Target, a KTSC domain-containing protein from Bacteroidota: MKNKFIELSLGNHTISHGYDADNKEILEEIELPFSRKLVAVSRIKSVSEKYILLDYLDGRCVYWEYEESYKAVKKALKKK

Starting nanobody, numbered sequentially along its chain: EVQLVESGGGLVQAGGSLRLSCVASGIIDTIEYMAWYRQPPGNERDWVATIVGDKTNYADSVKGRFTVSRDNAKNTLYLQMNSLEPEDTATYYCWDFDNEIWGQGTLVTVSS

Predicted complex (target, then binder):
Amino acid sequence: MKNKFIELSLGNHTISHGYDADNKEILEEIELPFSRKLVAVSRIKSVSEKYILLDYLDGRCVYWEYEESYKAVKKALKKK
Amino acid sequence: EVQLVESGGGLVQAGGSLRLSCVASGIIDTIEYMAWYRQPPGNERDWVATIVGDKTNYADSVKGRFTVSRDNAKNTLYLQMNSLEPEDTATYYCWDFDNEIWGQGTLVTVSS
Repeated sequence: MKNKFIELSLGNHTISHGYDADNKEILEEIELPFSRKLVAVSRIKSVSEKYILLDYLDGRCVYWEYEESYKAVKKALKKK
Repeated sequence: EVQLVESGGGLVQAGGSLRLSCVASGIIDTIEYMAWYRQPPGNERDWVATIVGDKTNYADSVKGRFTVSRDNAKNTLYLQMNSLEPEDTATYYCWDFDNEIWGQGTLVTVSS
């Protein structure tokens, strides 16, 4: 009962590795084709019309492109 | 279950070179999306390099000195480290993105 999952088609993503000594954000961009992934809802920080923001290792964040419509993702997240 | 084992660390003088290995074992189809991180003594784990398919990304601090590569036949990830500096002293970990696992790490000490 602890974790709810949502299945999404995720592709390109950007990892934020935090900031360097000059306060510049360290961004890593990765290109991948869309593929199906189960995502724990507890890892989702936000959803925009283009990206879903997830918690990642050691306090990092990942911005994922998703293939579904924003409306479909919002509806799926409201279900229990 | 997938396991990662790093090796190749040791003591090296500044300006020297080392090659680290990360062997993946267990039920694994491929090591397509892998990365190297490092943890300097008393600090958080920093990103070093990533390999996704044939593409590679490097942190600015290692670009031009470090090269990540992969041998899929051996399920092994490599990190070639050249022109080593004392600031490169850290425990180096490999990371498998899809399985979300770390290895146990290998210590690199660069003396001046």

All structures and binding effects described here were computed, and however plausible they look, none was measured.

Trial 1 applied T50R+F97L to the starting design, the first incumbent. In CDR2, T50 had hydrogen-bonded to target E28, and in CDR3, F97 had rested against target Y56 and W64. Predicted binding was severely impaired. The variant could not be placed reliably on the target. Arginine can pair with glutamate, but may have been too long for a site where threonine already reached it.

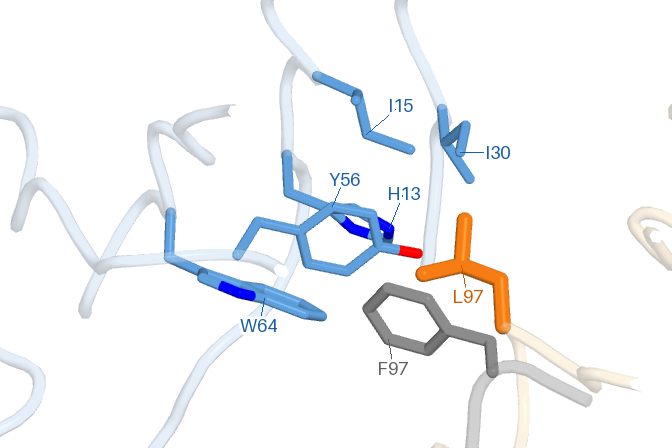
F97L near target Y56 and W64, with the old side chain gray, the new one orange and target residues blue. In every panel, a dashed line is a polar contact in that particular model; the description keeps to bonds found in a majority of the models.

Trial 2 made Y33Q+T50S. Y33, in CDR1, had hydrogen-bonded to target H13 and lain against H13, I30 and L32, while T50 had engaged target E28. In this variant, the modelled bond with the target was weaker than in the incumbent. Its contacts were uncertain. Both replacements can still form hydrogen bonds, so the loss may have come from giving up the ring and the threonine methyl group.

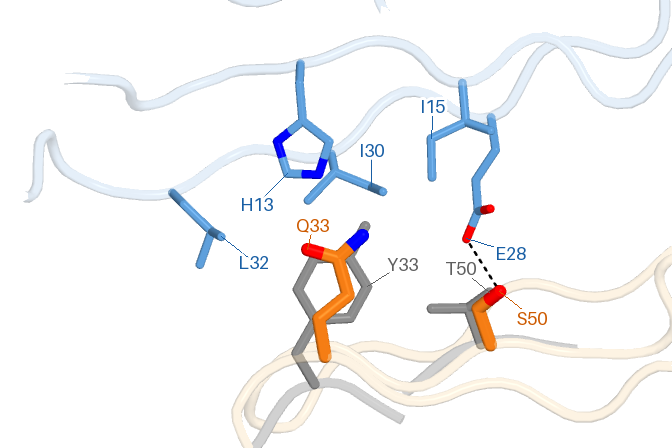
Y33Q+T50S with target H13, E28, I30 and L32.

Trial 3, Y33G+D98E, changed the tyrosine on target H13 and a CDR3 aspartate that only grazed target K37. Introducing the pair brought a steep decline in predicted binding. No dependable pose emerged. Glycine removes the whole side chain and loosens the backbone, making it the likelier cause.

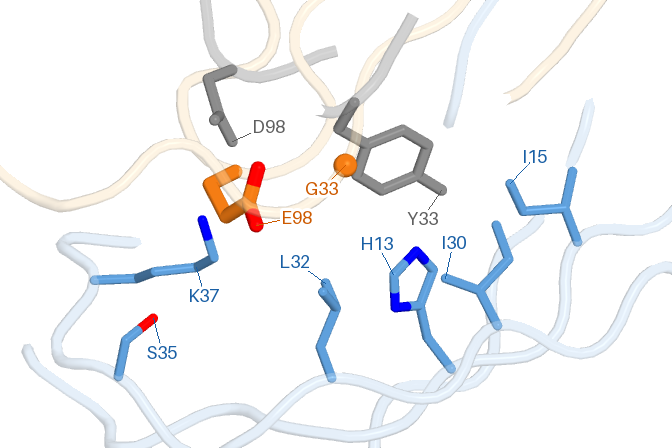
Y33G+D98E with target H13, I30, L32 and K37.

Trial 4, Y33W+F97Q, replaced the rings that met target H13, I30 and L32 and target Y56 and W64, respectively. Owing to these edits, the modelled complex weakened greatly. Its geometry was unresolved. Tryptophan may have been too bulky for the tyrosine's place, though its effect could not be separated from the glutamine's.

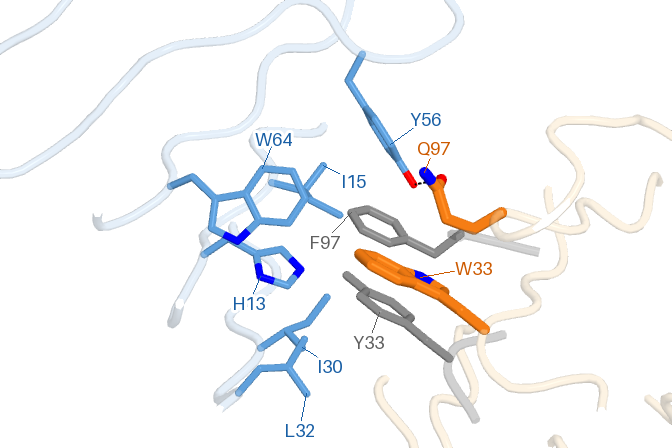
Y33W+F97Q with target H13, L32, Y56 and W64.

Trial 5 combined W95R+D98E. W95, in CDR3, had hydrogen-bonded to target Y56 and leaned on Y56 and L57, whereas D98 had just brushed target K37. In silico, the pair lowered affinity sharply. The new contacts could not be established, but a charged arginine probably made a poor substitute for a broad ring against leucine.

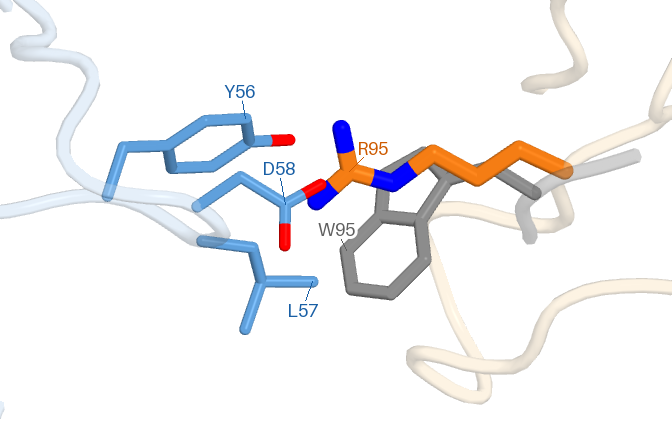
W95R beside target Y56, L57 and D58.

Trial 6, N57Y+W95K, altered the same tryptophan and the CDR2 asparagine that hydrogen-bonded to target E28. Binding-wise, the variant was predicted to be much impaired. It had no trustworthy pose. A second loss with a cation at binder position 95 suggested a need for nonpolar cover there, although the bulky tyrosine could also have disturbed the bond to target E28.

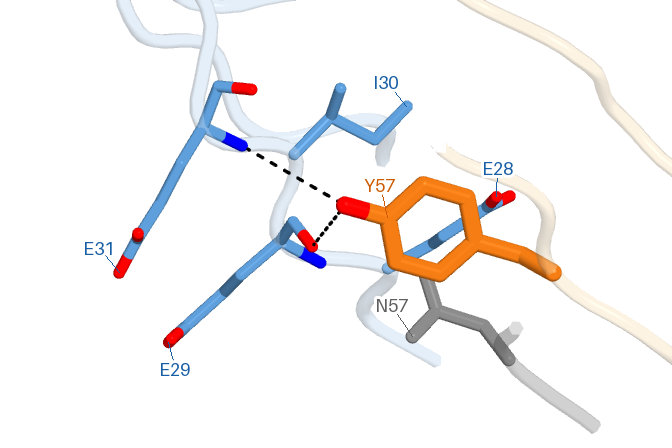
N57Y beside target E28, E29, I30 and E31.

Trial 7 made Y33W+F97L, returning to the binder's rings at target H13 and Y56. The variant's computed hold on the target was far weaker than the incumbent's. Where it would sit was unclear. Both side chains remained hydrophobic, so that property alone was apparently insufficient.

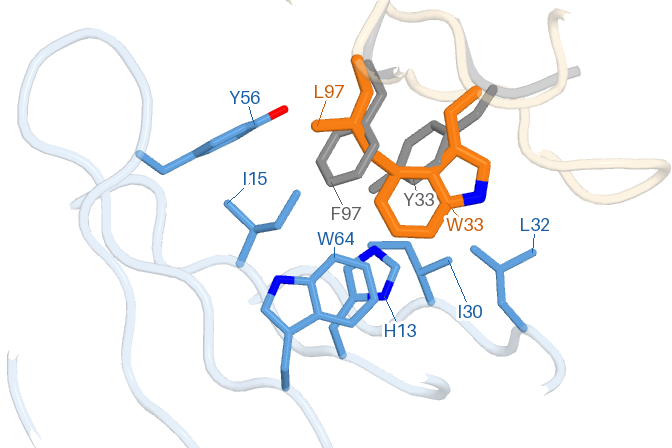
Y33W+F97L laid onto the earlier design's pose, with target H13, L32, Y56 and W64.

Trial 8, Y33N+F97L, put a small amide in place of the ring on target H13, I30 and L32, and leucine in place of the one on target Y56 and W64. What followed was a large drop in predicted binding. No reliable structure was available to explain it, but asparagine probably could not span the surface that tyrosine had covered.

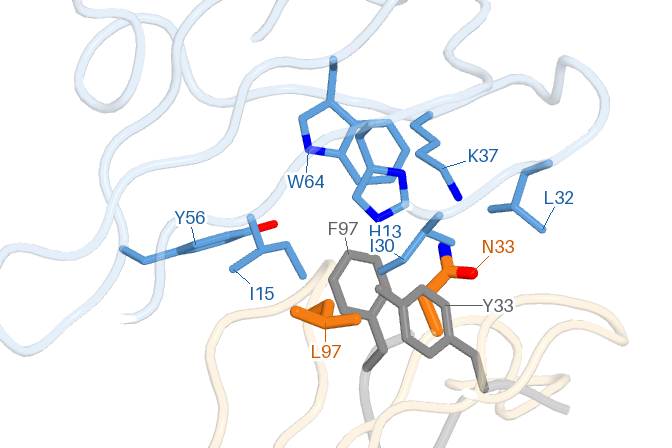
Y33N+F97L with target H13, I30, L32, Y56 and W64.

Trial 9, F97Y+D98K, added a hydroxyl to the ring against target Y56 and W64 and reversed the charge that skimmed target K37. With these edits, the modelled complex weakened markedly. Its arrangement remained doubtful. The hydroxyl may have lacked room, or the new lysine may have been repelled by the target's.

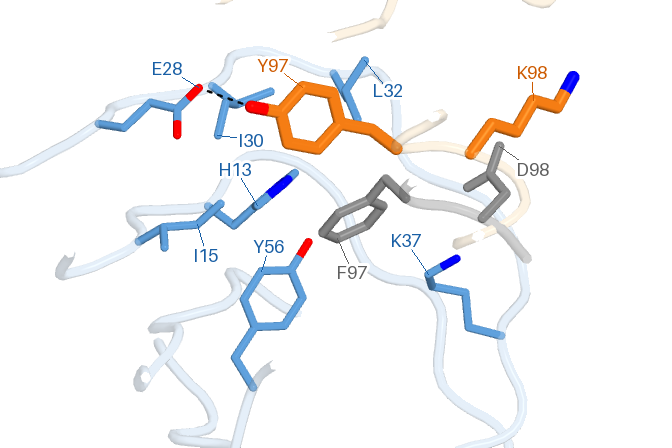
F97Y+D98K with target H13, I15, K37 and Y56.

Trial 10 made Y33F+K55E. Y33 had hydrogen-bonded to target H13, and K55, in CDR2, had made only glancing contact with target E31. By computation, affinity fell a long way. No pose was convincing. Phenylalanine lacks the hydrogen-bonding hydroxyl, and glutamate brings a like charge near target E31, so either edit could have been responsible.

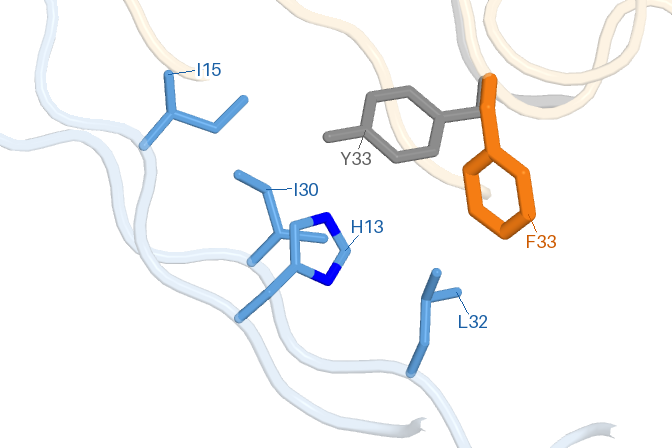
Y33F laid onto the earlier design's pose, with target H13, I15, I30 and L32.

Trial 11, F97D+E100M, replaced the ring on target Y56 and W64 and the CDR3 glutamate that formed a salt bridge with target R43. Predicted binding was improved, and the variant became the incumbent. D97 hydrogen-bonded to target Y56, while M100 made no lasting contact. Neither the ring nor the salt bridge was therefore indispensable. A short carboxylate may suit the hydroxyl of target Y56, but neither edit was tested alone.

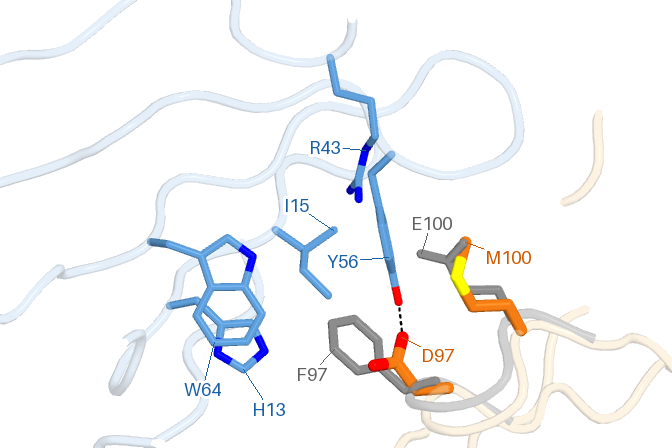
F97D+E100M with target R43, Y56 and W64.

Trial 12 added Y33V+N57H to this incumbent. Y33 still lay on target H13, I30 and L32, and N57 hydrogen-bonded to target E28 and the backbone of E29. In the variant, the predicted bond with the target was much weaker than in the incumbent. Its contacts could not be read with confidence. Valine lacks tyrosine's reach and hydroxyl, and histidine may not have reproduced asparagine's bonding geometry.

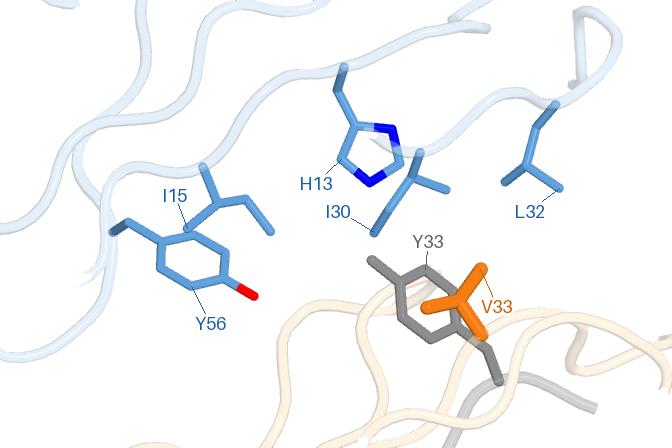
Y33V beside target H13, I15, I30 and L32.

Trial 13, Y33R+M100F, changed the tyrosine on target H13 and a methionine with no steady partner. Introducing them gave a large decline in modelled binding. R33 formed a salt bridge with target E28 and a hydrogen bond to Y56, and F100 lay against target R43. Binder K55 gained a hydrogen bond to the backbone of target E31, while binder Y37 lost touch with target R60. The gains apparently did not repay the losses, which included the tyrosine's contacts with target H13, I30 and L32.

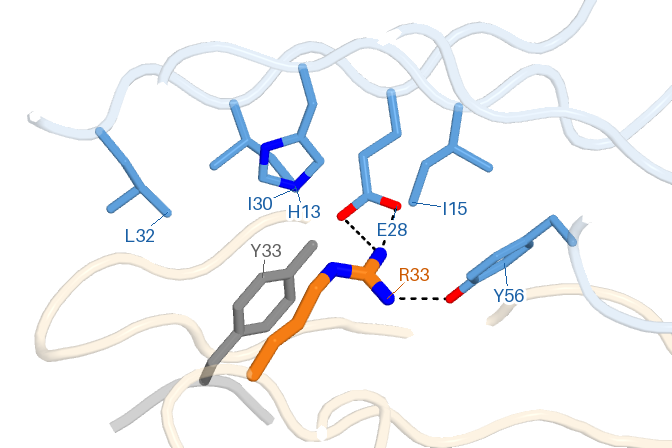
Y33R with target H13, E28 and Y56.

Trial 14 made D29F+V52I. D29, in CDR1, had no persistent contact, and V52, in CDR2, sat against target I30 and L32. Owing to the pair, the predicted complex weakened. F29 found no partner and I52 touched the same residues as valine, but the incumbent's salt bridge from binder K55 to target E31 disappeared. The larger isoleucine may have nudged CDR2, though an indirect effect of F29 was also possible.

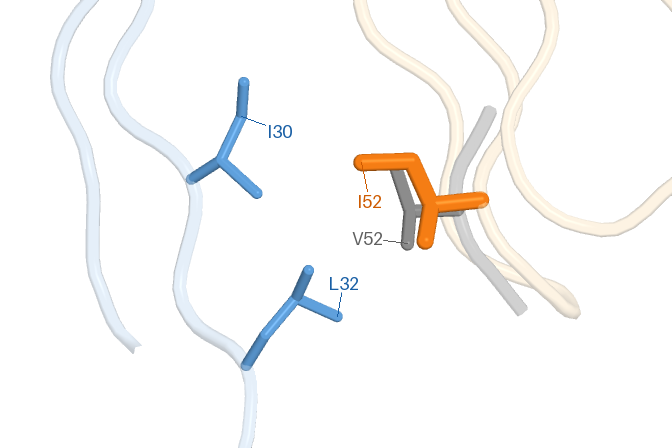
V52I beside target I30 and L32.

Trial 15, T50R+D97Y, enlarged two short residues that hydrogen-bonded to target E28 and Y56, respectively. In silico, the edits cut affinity heavily. The variant had no credible placement. Each substitution had already appeared in a losing pair, which was consistent with crowding at either site without proving it.

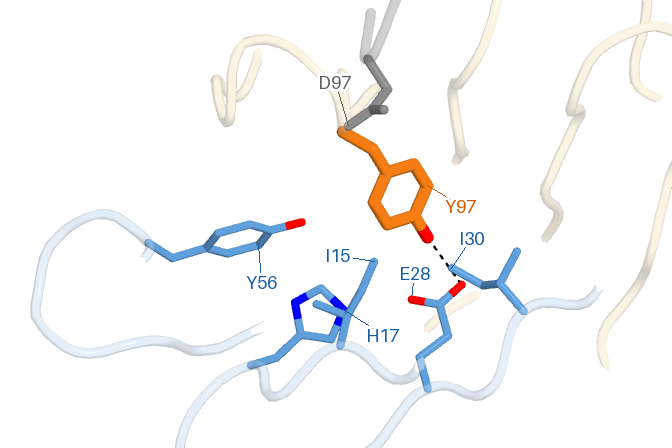
D97Y with target I15, H17, E28, I30 and Y56.

Trial 16, E32D+D54T, shortened an acidic side chain in CDR1 and replaced another in CDR2 with a neutral one. Neither had been in steady contact with the target. Binding-wise, the variant was predicted to be improved, and it became the incumbent, retaining F97D+E100M. D32 and T54 made no lasting contacts either, so direct interactions did not explain the gain. Altered loop shape or less negative charge near the target's acidic E28, E29 and E31 may have helped.

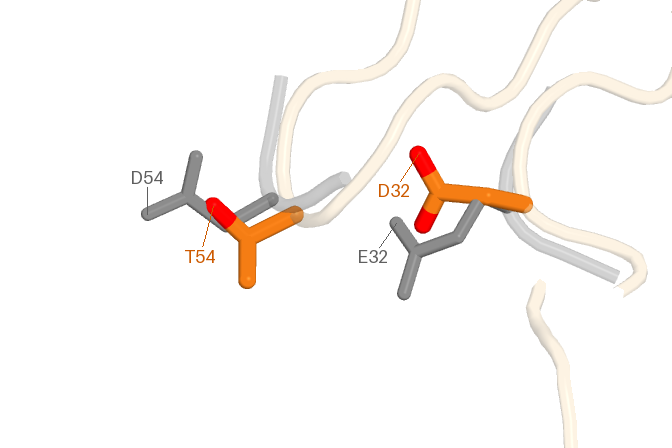
E32D+D54T, with no target residue close enough to be drawn.

Trial 17 made Y33R+N57L. In the new incumbent, Y33 hydrogen-bonded to target H13 and touched H13 and L32, and N57 hydrogen-bonded to target E28. The variant's modelled grip was far weaker than the incumbent's. R33 kept the bond to target H13 and added a salt bridge to E28, and the new leucine rested on target E28 and I30. Binder W47 gained a hydrogen bond to target E28, binder W95 settled against target Y56, and binder K55 traded its salt bridge with target E31 for a backbone hydrogen bond. Losing the ring and setting a nonpolar side chain against a carboxylate plausibly outweighed the additions.

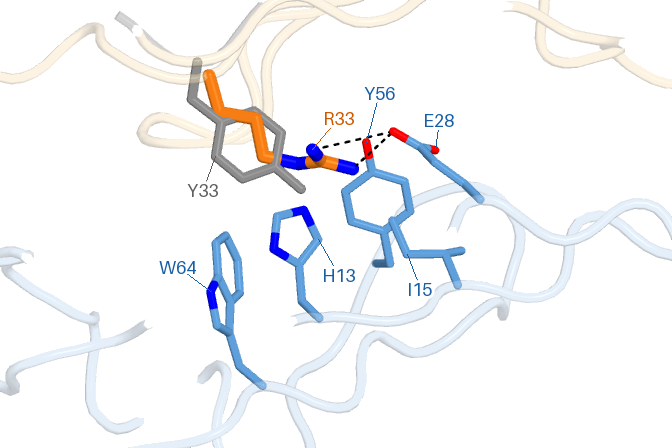
Y33R with the old binder laid onto the new pose, showing target H13, I15, E28, Y56 and W64.

Trial 18, Y33Q+T50Q, substituted glutamine for hydrogen-bond partners of target H13 and E28. The result was a steep fall in predicted binding. No firm pose was obtained. Y33Q had fared less badly alongside T50S, hinting that binder position 50 prefers a short side chain, although that comparison was against a different incumbent.

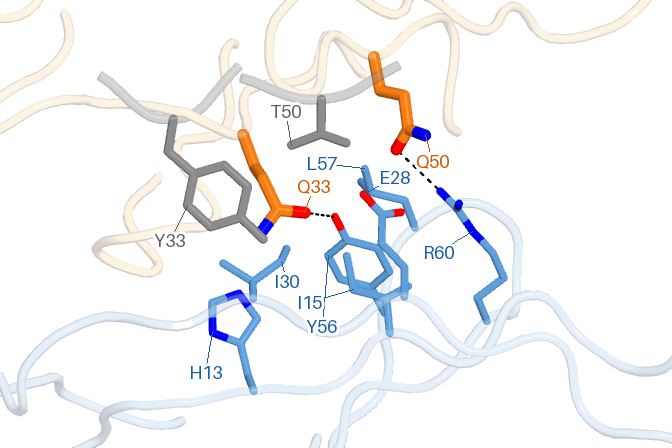
Y33Q+T50Q with target H13, I15, E28, I30 and Y56.

The best design came from trial 16 and carried E32D+D54T+F97D+E100M. It was predicted to bind far better than the start, with moderate confidence in its modelled interface.

Final sequence: EVQLVESGGGLVQAGGSLRLSCVASGIIDTIDYMAWYRQPPGNERDWVATIVGTKTNYADSVKGRFTVSRDNAKNTLYLQMNSLEPEDTATYYCWDDDNMIWGQGTLVTVSS

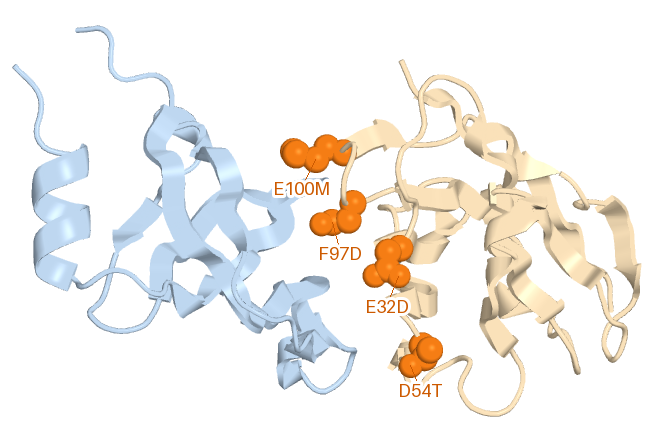
The whole final complex, with the target pale blue, the binder pale orange and side chains that differ from the start as orange spheres.

The predictions favored a binder with tyrosine at 33 against target H13 and L32, compact polar residues at 50 and 57 bonding to target E28, valine at 52 on target L32, and lysine at 55 paired with target E31. In CDR3, they favored tryptophan at 95 over target L57 and aspartate at 97, both hydrogen-bonding to target Y56. The framework supplied contacts that were never varied: Y37 on target H17, L57 and R60, R45 with target D58 and R60, W47 on target H17, I26 and E28, and W102 on target L57.

Because every edit came with another, these preferences remained inferences. Both gains left Y33, T50, N57 and W95 intact and removed an acidic residue elsewhere, at binder position 54 or 100. The predictions argued against replacing Y33, enlarging the binder's side chains at 50 or 57, or putting a positive charge at 95.